# Designing a minibinder against a Microviridae nonstructural protein

The target is a nonstructural protein from unclassified Microviridae.

Target sequence: MVLHGYSVFDRKALVYHAPWFAVSDGAAARSFADLATDPNTSVGRHPGDYVLFLVADWDDTAGVVVPIHPALHVVDALSLVPQRQPDFFSGTDDLTRAATNRNGKEVI

Starting binder sequence: SSPAEERAAILEEVDRIVEEEKKNPKAGRQAVMGARQVVADPDSTPEERERARKAIRKIVEDPDYGRRQALYNEQQANQ

All structures and all effects of sequence changes described here come from computational prediction rather than measurement.

## Helix 4 and the target loop around Ser42

The first variant changes binder Glu74 to Asn, and predicted affinity is lower than for the starting design. In helix 4, the glutamate rests against target His17, Thr41 and Ser42 and hydrogen-bonds to the backbone of target Ser42 and Val43. Asparagine is shorter and neutral, so it may accept these bonds less well, although the model gives no reliable placement in which to check this.

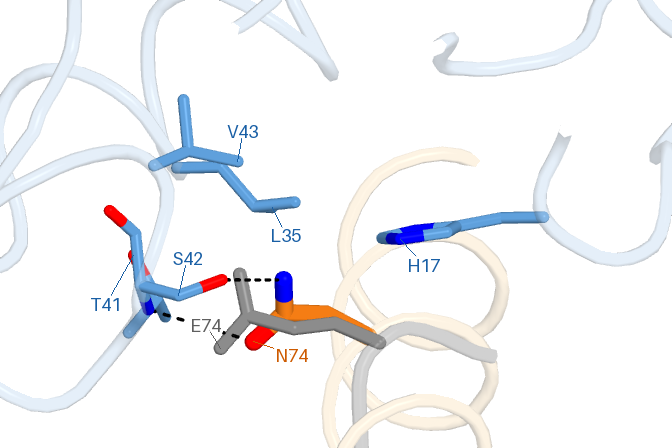
Binder Glu74 (gray) to Asn (orange), with target residues including His17, Ser42 and Val43 in blue. In every panel, a dashed line is a polar contact in that particular model; some don't hold up in repeat predictions, and the text doesn't count them.

Changing binder Glu74 to Met is also predicted to destabilize the complex. The binding geometry is again uncertain, but methionine offers length without a good hydrogen-bond acceptor, which suggests that the polar tip of glutamate matters. The starting design remains the running best.

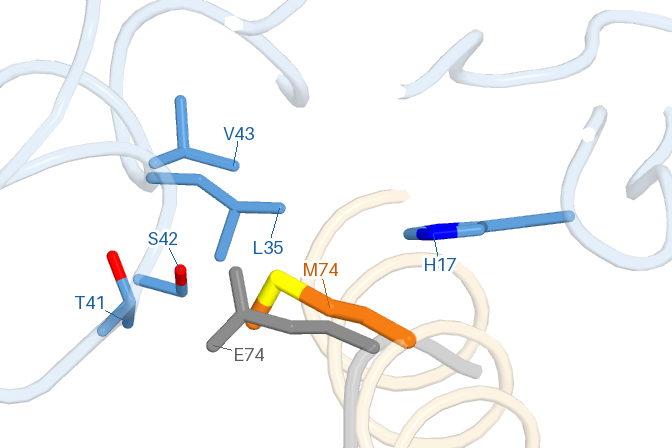
Binder Glu74 to Met, beside target His17, Thr41, Ser42 and Val43.

## Helix 1, behind the interface

With binder Val18 to Ala, predicted affinity increases greatly. Neither side chain makes a lasting contact with the target, so contacts do not explain the gain. The smaller residue may let the binder's helices settle together differently. This variant becomes the running best.

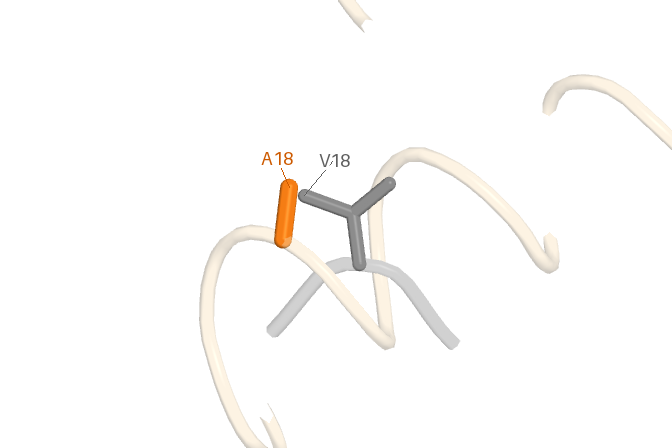
Binder Val18 to Ala, with no target residue near enough to show.

At the neighboring binder position, Ile17 to Val makes predicted affinity much lower. This site also has no consistent target contact before or after, and any effect is presumably indirect, perhaps through looser packing within the binder. Ile17 stays.

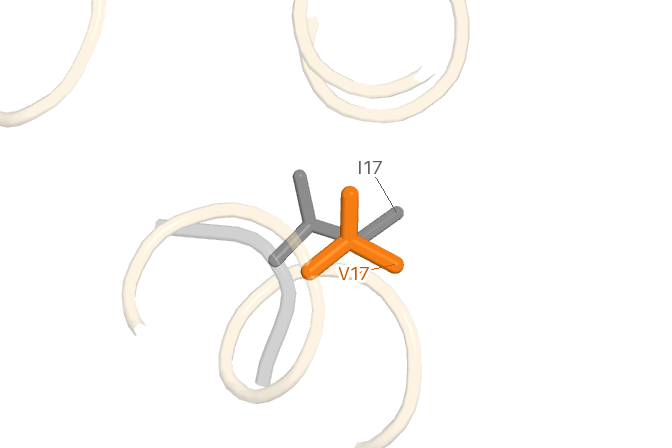
Binder Ile17 to Val, with no target residue in range.

## Around the target's central strand, helix and adjoining loops

Replacement of binder Arg29 to Phe, in helix 2, is predicted to destabilize the complex strongly. Arginine only grazes target Ala18, and phenylalanine only grazes target Pro19. Elsewhere, binder Ala40 meets target Gly63, while binder Val60 leaves target Leu3. The ring apparently finds little surface to cover and may shift the binder, so Arg29 is retained.

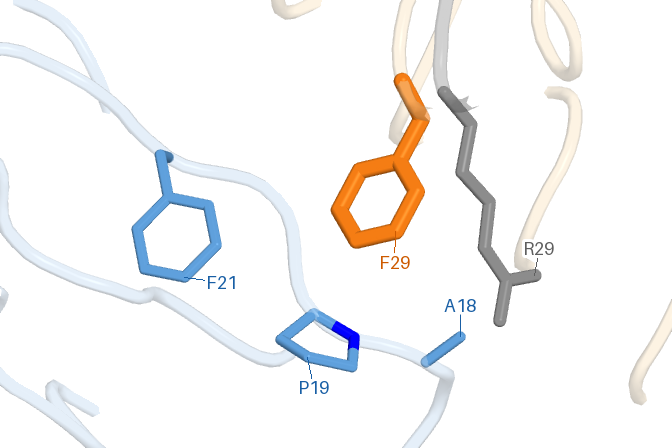
Binder Arg29 to Phe, near target Ala18, Pro19 and Phe21.

Predicted affinity decreases on changing binder Arg67 to Lys in helix 4. Both residues hydrogen-bond through their own backbone to target Ser31 and lie against target Asp34, and lysine also touches target Leu35. With charge and existing contacts preserved, the loss has no evident cause. The running best keeps arginine.

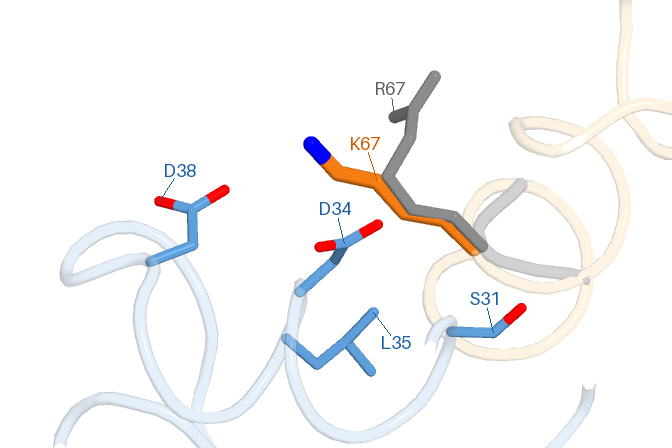
Binder Arg67 to Lys, beside target Ser31, Asp34 and Leu35.

The next variant takes binder Glu61 to Trp, and predicted affinity is far lower. The helix 3 glutamate lies against target Val23 in the running best, whereas the variant cannot be positioned with confidence. The bulky indole may not fit here, and it is not carried forward.

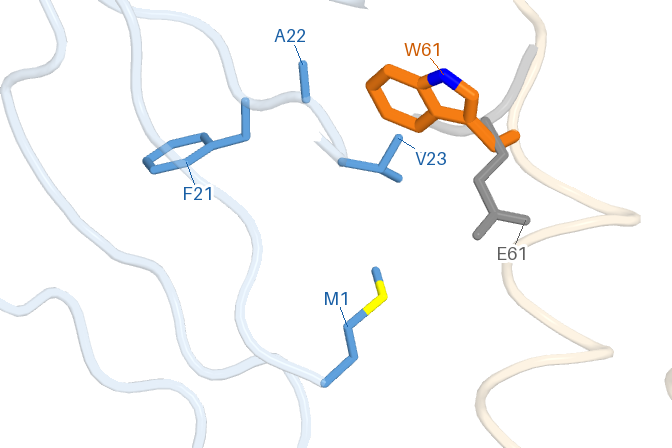
Binder Glu61 to Trp, near target Met1, Phe21, Ala22 and Val23.

Shortening binder Glu74 to Asp lowers predicted affinity. The carboxylate still bonds to the backbone of target Ser42 and Val43, but the residue no longer touches target His17, and binder Leu71 parts from target Thr41. Binder Val39, Arg67 and Asn73 gain packing against target Gly63, Ser31 and His17, respectively. In this design those gains seem not to compensate, and Glu74 stays.

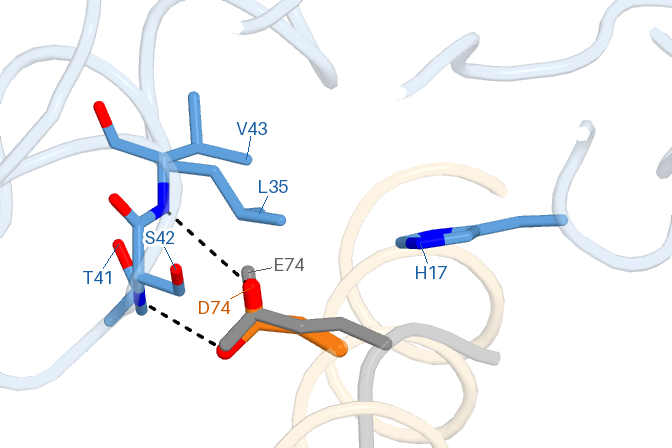
Binder Glu74 to Asp, beside target His17, Thr41, Ser42 and Val43.

## Helices 2 and 3 and the target's aromatic patch

Changing binder Arg36 to Met is predicted to stabilize the complex. Arginine lies against target Trp58, while methionine reaches both Trp58 and Phe21. A flexible, nonpolar chain plausibly suits these rings better than a charged one. Binder Val39 and Ala40 also pick up target Asp60 and Gly63, respectively, while binder Ile56 loses target Trp58 and binder Glu61 loses target Val23. Met36 joins Ala18 in the running best.

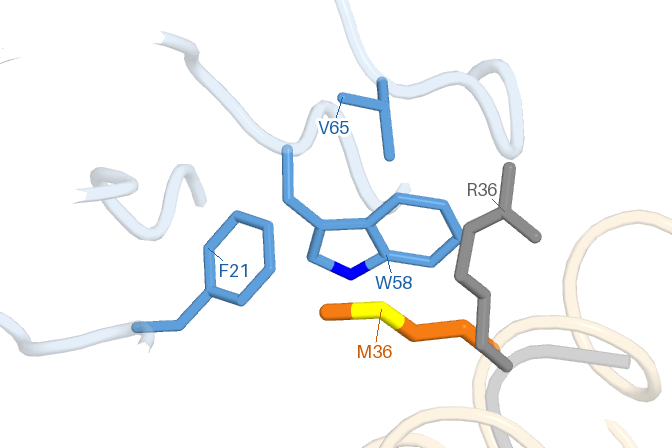
Binder Arg36 to Met, with target Phe21, Trp58 and Val65.

Predicted affinity is higher with binder Gly28 to Glu. Neither residue keeps contact with the target, so the interface offers no direct explanation. Glutamate favors helical structure more than glycine does and may steady helix 2. The replacement is carried forward.

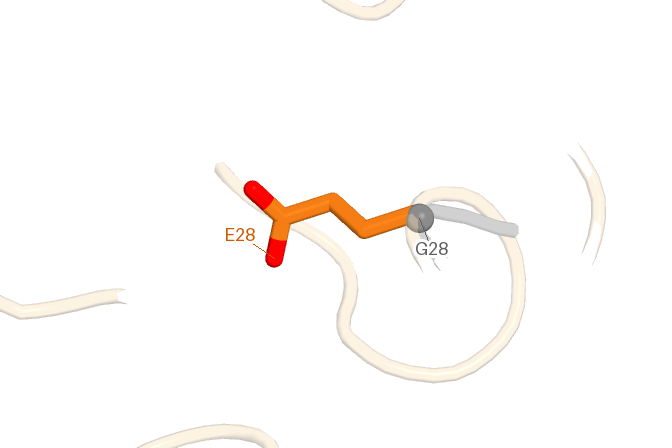
Binder Gly28 to Glu, with no target residue close enough to draw.

In helix 3, binder Arg49 to Lys leaves predicted affinity about the same. The exchange conserves positive charge at a position where neither side chain steadily engages the target. The running best keeps Arg49.

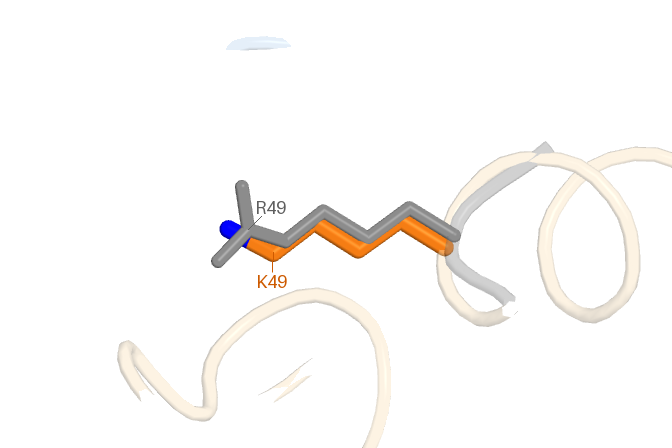
Binder Arg49 to Lys, with no target residue nearby.

## Helix 4 beside target His17

Enlarging binder Ala77 to Leu has little effect on predicted affinity. Both side chains touch target His17. Binder Asn73 gains contact with that histidine, but binder Leu71 loses target Thr41, and binder Asp64 approaches the like-charged target Asp34. These shifts may cancel, and Ala77 is retained.

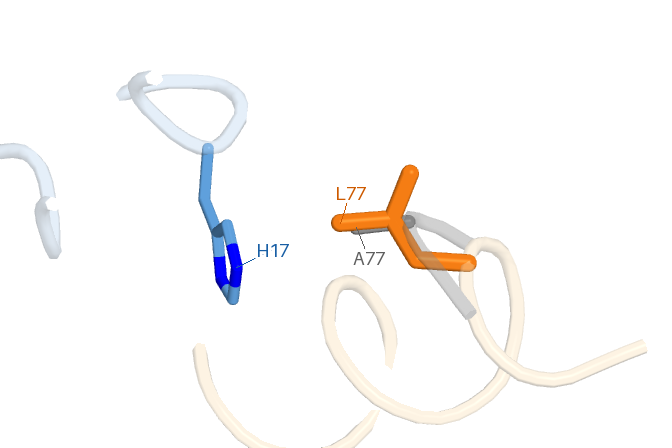
Binder Ala77 to Leu, next to target His17.

When the replacement is binder Glu74 to Tyr, predicted affinity decreases. Tyrosine covers target His17, Thr41, Ser42 and Val43 and keeps the hydrogen bond to the Ser42 backbone, but loses the one to Val43. Binder Leu71 also leaves target Thr41, while binder Ile56 regains target Trp58. Broader packing seems a poor substitute for a carboxylate at this loop, and the variant is set aside.

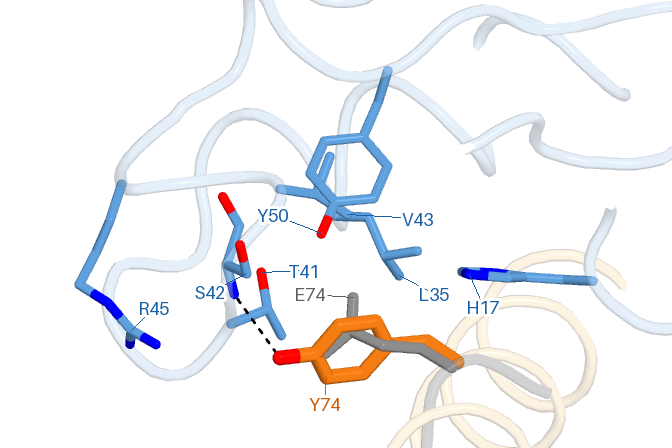
Binder Glu74 to Tyr, among target residues including His17, Ser42, Val43 and Tyr50.

Binder Glu74 to Asp, now in a design carrying Met36 and Glu28, leaves predicted affinity essentially unchanged. As before, aspartate bonds to the backbone of target Ser42 and Val43 but misses target His17, and binder Leu71 loses target Thr41. Binder Asn73 shifts its packing from target Ala18 to His17, and binder Asn78 reaches target Ser42. The cost of the shorter acid thus appears to depend on the rest of the binder. Glu74 remains.

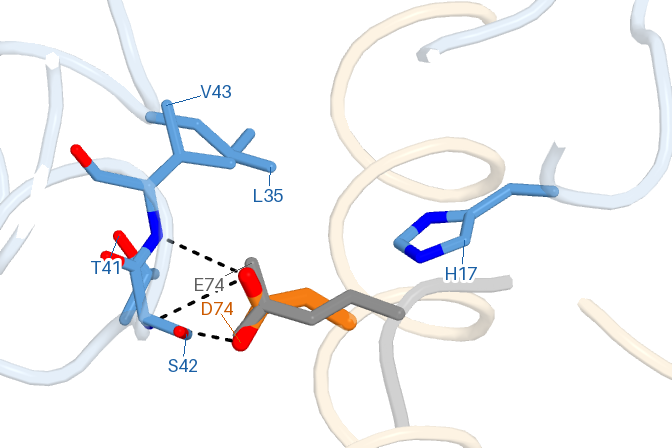
Binder Glu74 to Asp, with target His17, Leu35, Thr41, Ser42 and Val43.

## Around the target's tryptophans

In helix 2, binder Val39 to Arg is predicted to destabilize the complex. Valine sits against target Trp58 and Asp60. Arginine keeps the tryptophan contact, forms a salt bridge with Asp60 and hydrogen-bonds to its backbone. However, binder Arg53 loses its own bond and packing with that aspartate, and binder Val60 leaves target Ala22. The new arginine seems to displace an existing partner, so a new salt bridge need not be a net gain. Val39 stays.

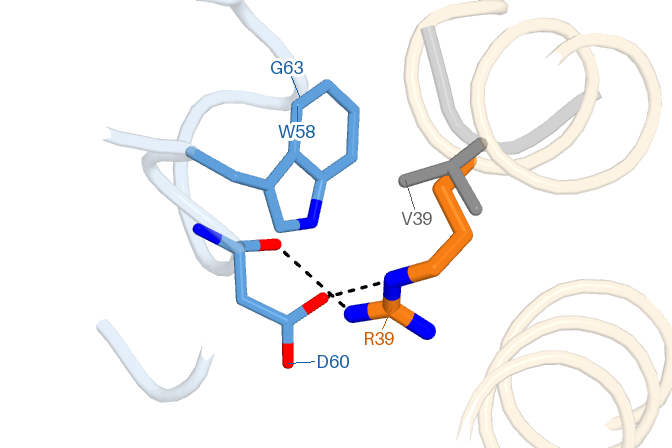
Binder Val39 to Arg, beside target Trp58, Asp60 and Gly63.

Predicted affinity is lower for binder Met36 to Ile. Both residues touch target Phe21 and Trp58. Binder Ile56 and Val60 gain contact with target Trp58 and Phe21, respectively, while binder Val39 loses target Asp60. Branched isoleucine may conform to the rings less well than flexible methionine, which the running best retains.

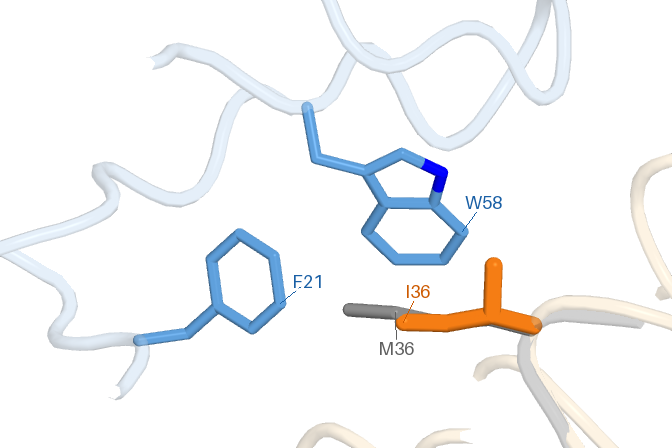
Binder Met36 to Ile, with target Phe21 and Trp58.

Changing binder Gln69 to Met makes no appreciable difference to predicted affinity. Either side chain extends from helix 4 onto target Trp20, suggesting that their similar length matters more here than their polarity. Gln69 is kept.

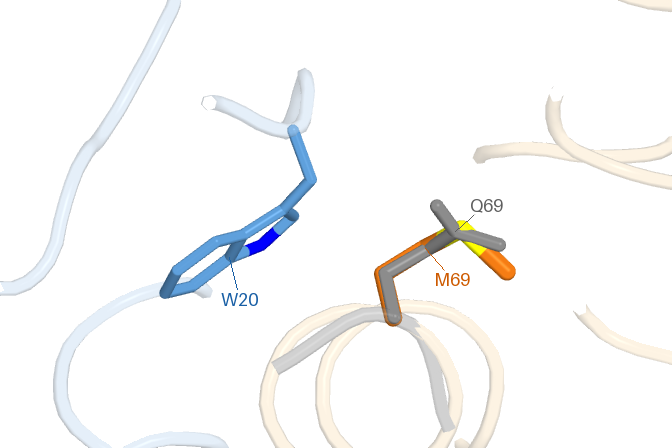
Binder Gln69 to Met, next to target Trp20.

With binder Ala40 to Thr, predicted affinity holds about level. Alanine rests against target Gly63, whereas threonine hydrogen-bonds to its backbone. That bond may only repay the cost of taking the polar groups away from water, and Ala40 remains.

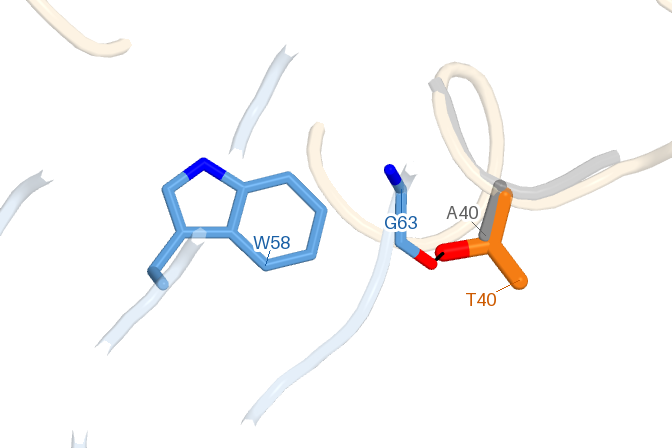
Binder Ala40 to Thr, near target Trp58 and Gly63.

## The interface as a whole

The best design overall combines Val18 to Ala, Gly28 to Glu and Arg36 to Met. Its predicted affinity is far higher than that of the starting design, and its interface is modelled with confidence.

Final binder sequence: SSPAEERAAILEEVDRIAEEEKKNPKAERQAVMGAMQVVADPDSTPEERERARKAIRKIVEDPDYGRRQALYNEQQANQ

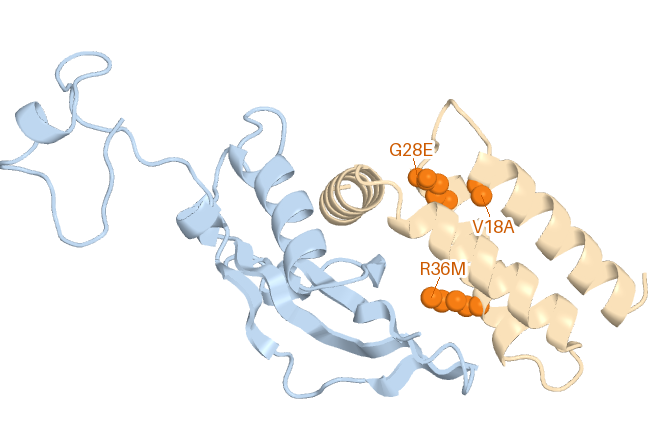
The final complex, with the target in pale blue, the binder in pale orange and the side chains that differ from the start as orange spheres.

On helix 2, the predictions favor a flexible, nonpolar side chain at binder position 36, where methionine spans target Phe21 and Trp58. Beside it, they favor a compact Val39 that leaves target Asp60 available to binder Arg53, and they accept alanine or threonine at position 40. On helix 3, binder Arg57 covers target Met1 and binder Val60 covers target Leu3 and Ala22, though neither position is varied.

On helix 4, the predictions favor a carboxylate at binder position 74, facing the backbone of target Ser42 and Val43, with glutamate more dependable than aspartate. Arginine is preferred to lysine at binder position 67, while position 69 accepts glutamine or methionine and position 77 accepts alanine or leucine. Binder Ala70, Leu71 and Asn73 complete this face but remain untested. Away from the interface, binder Ala18, Ile17 and Glu28 are favored, possibly because they support the fold.

The predictions argue against neutral replacements at binder position 74, arginine at 39, isoleucine in place of Met36, phenylalanine at 29 and tryptophan at 61.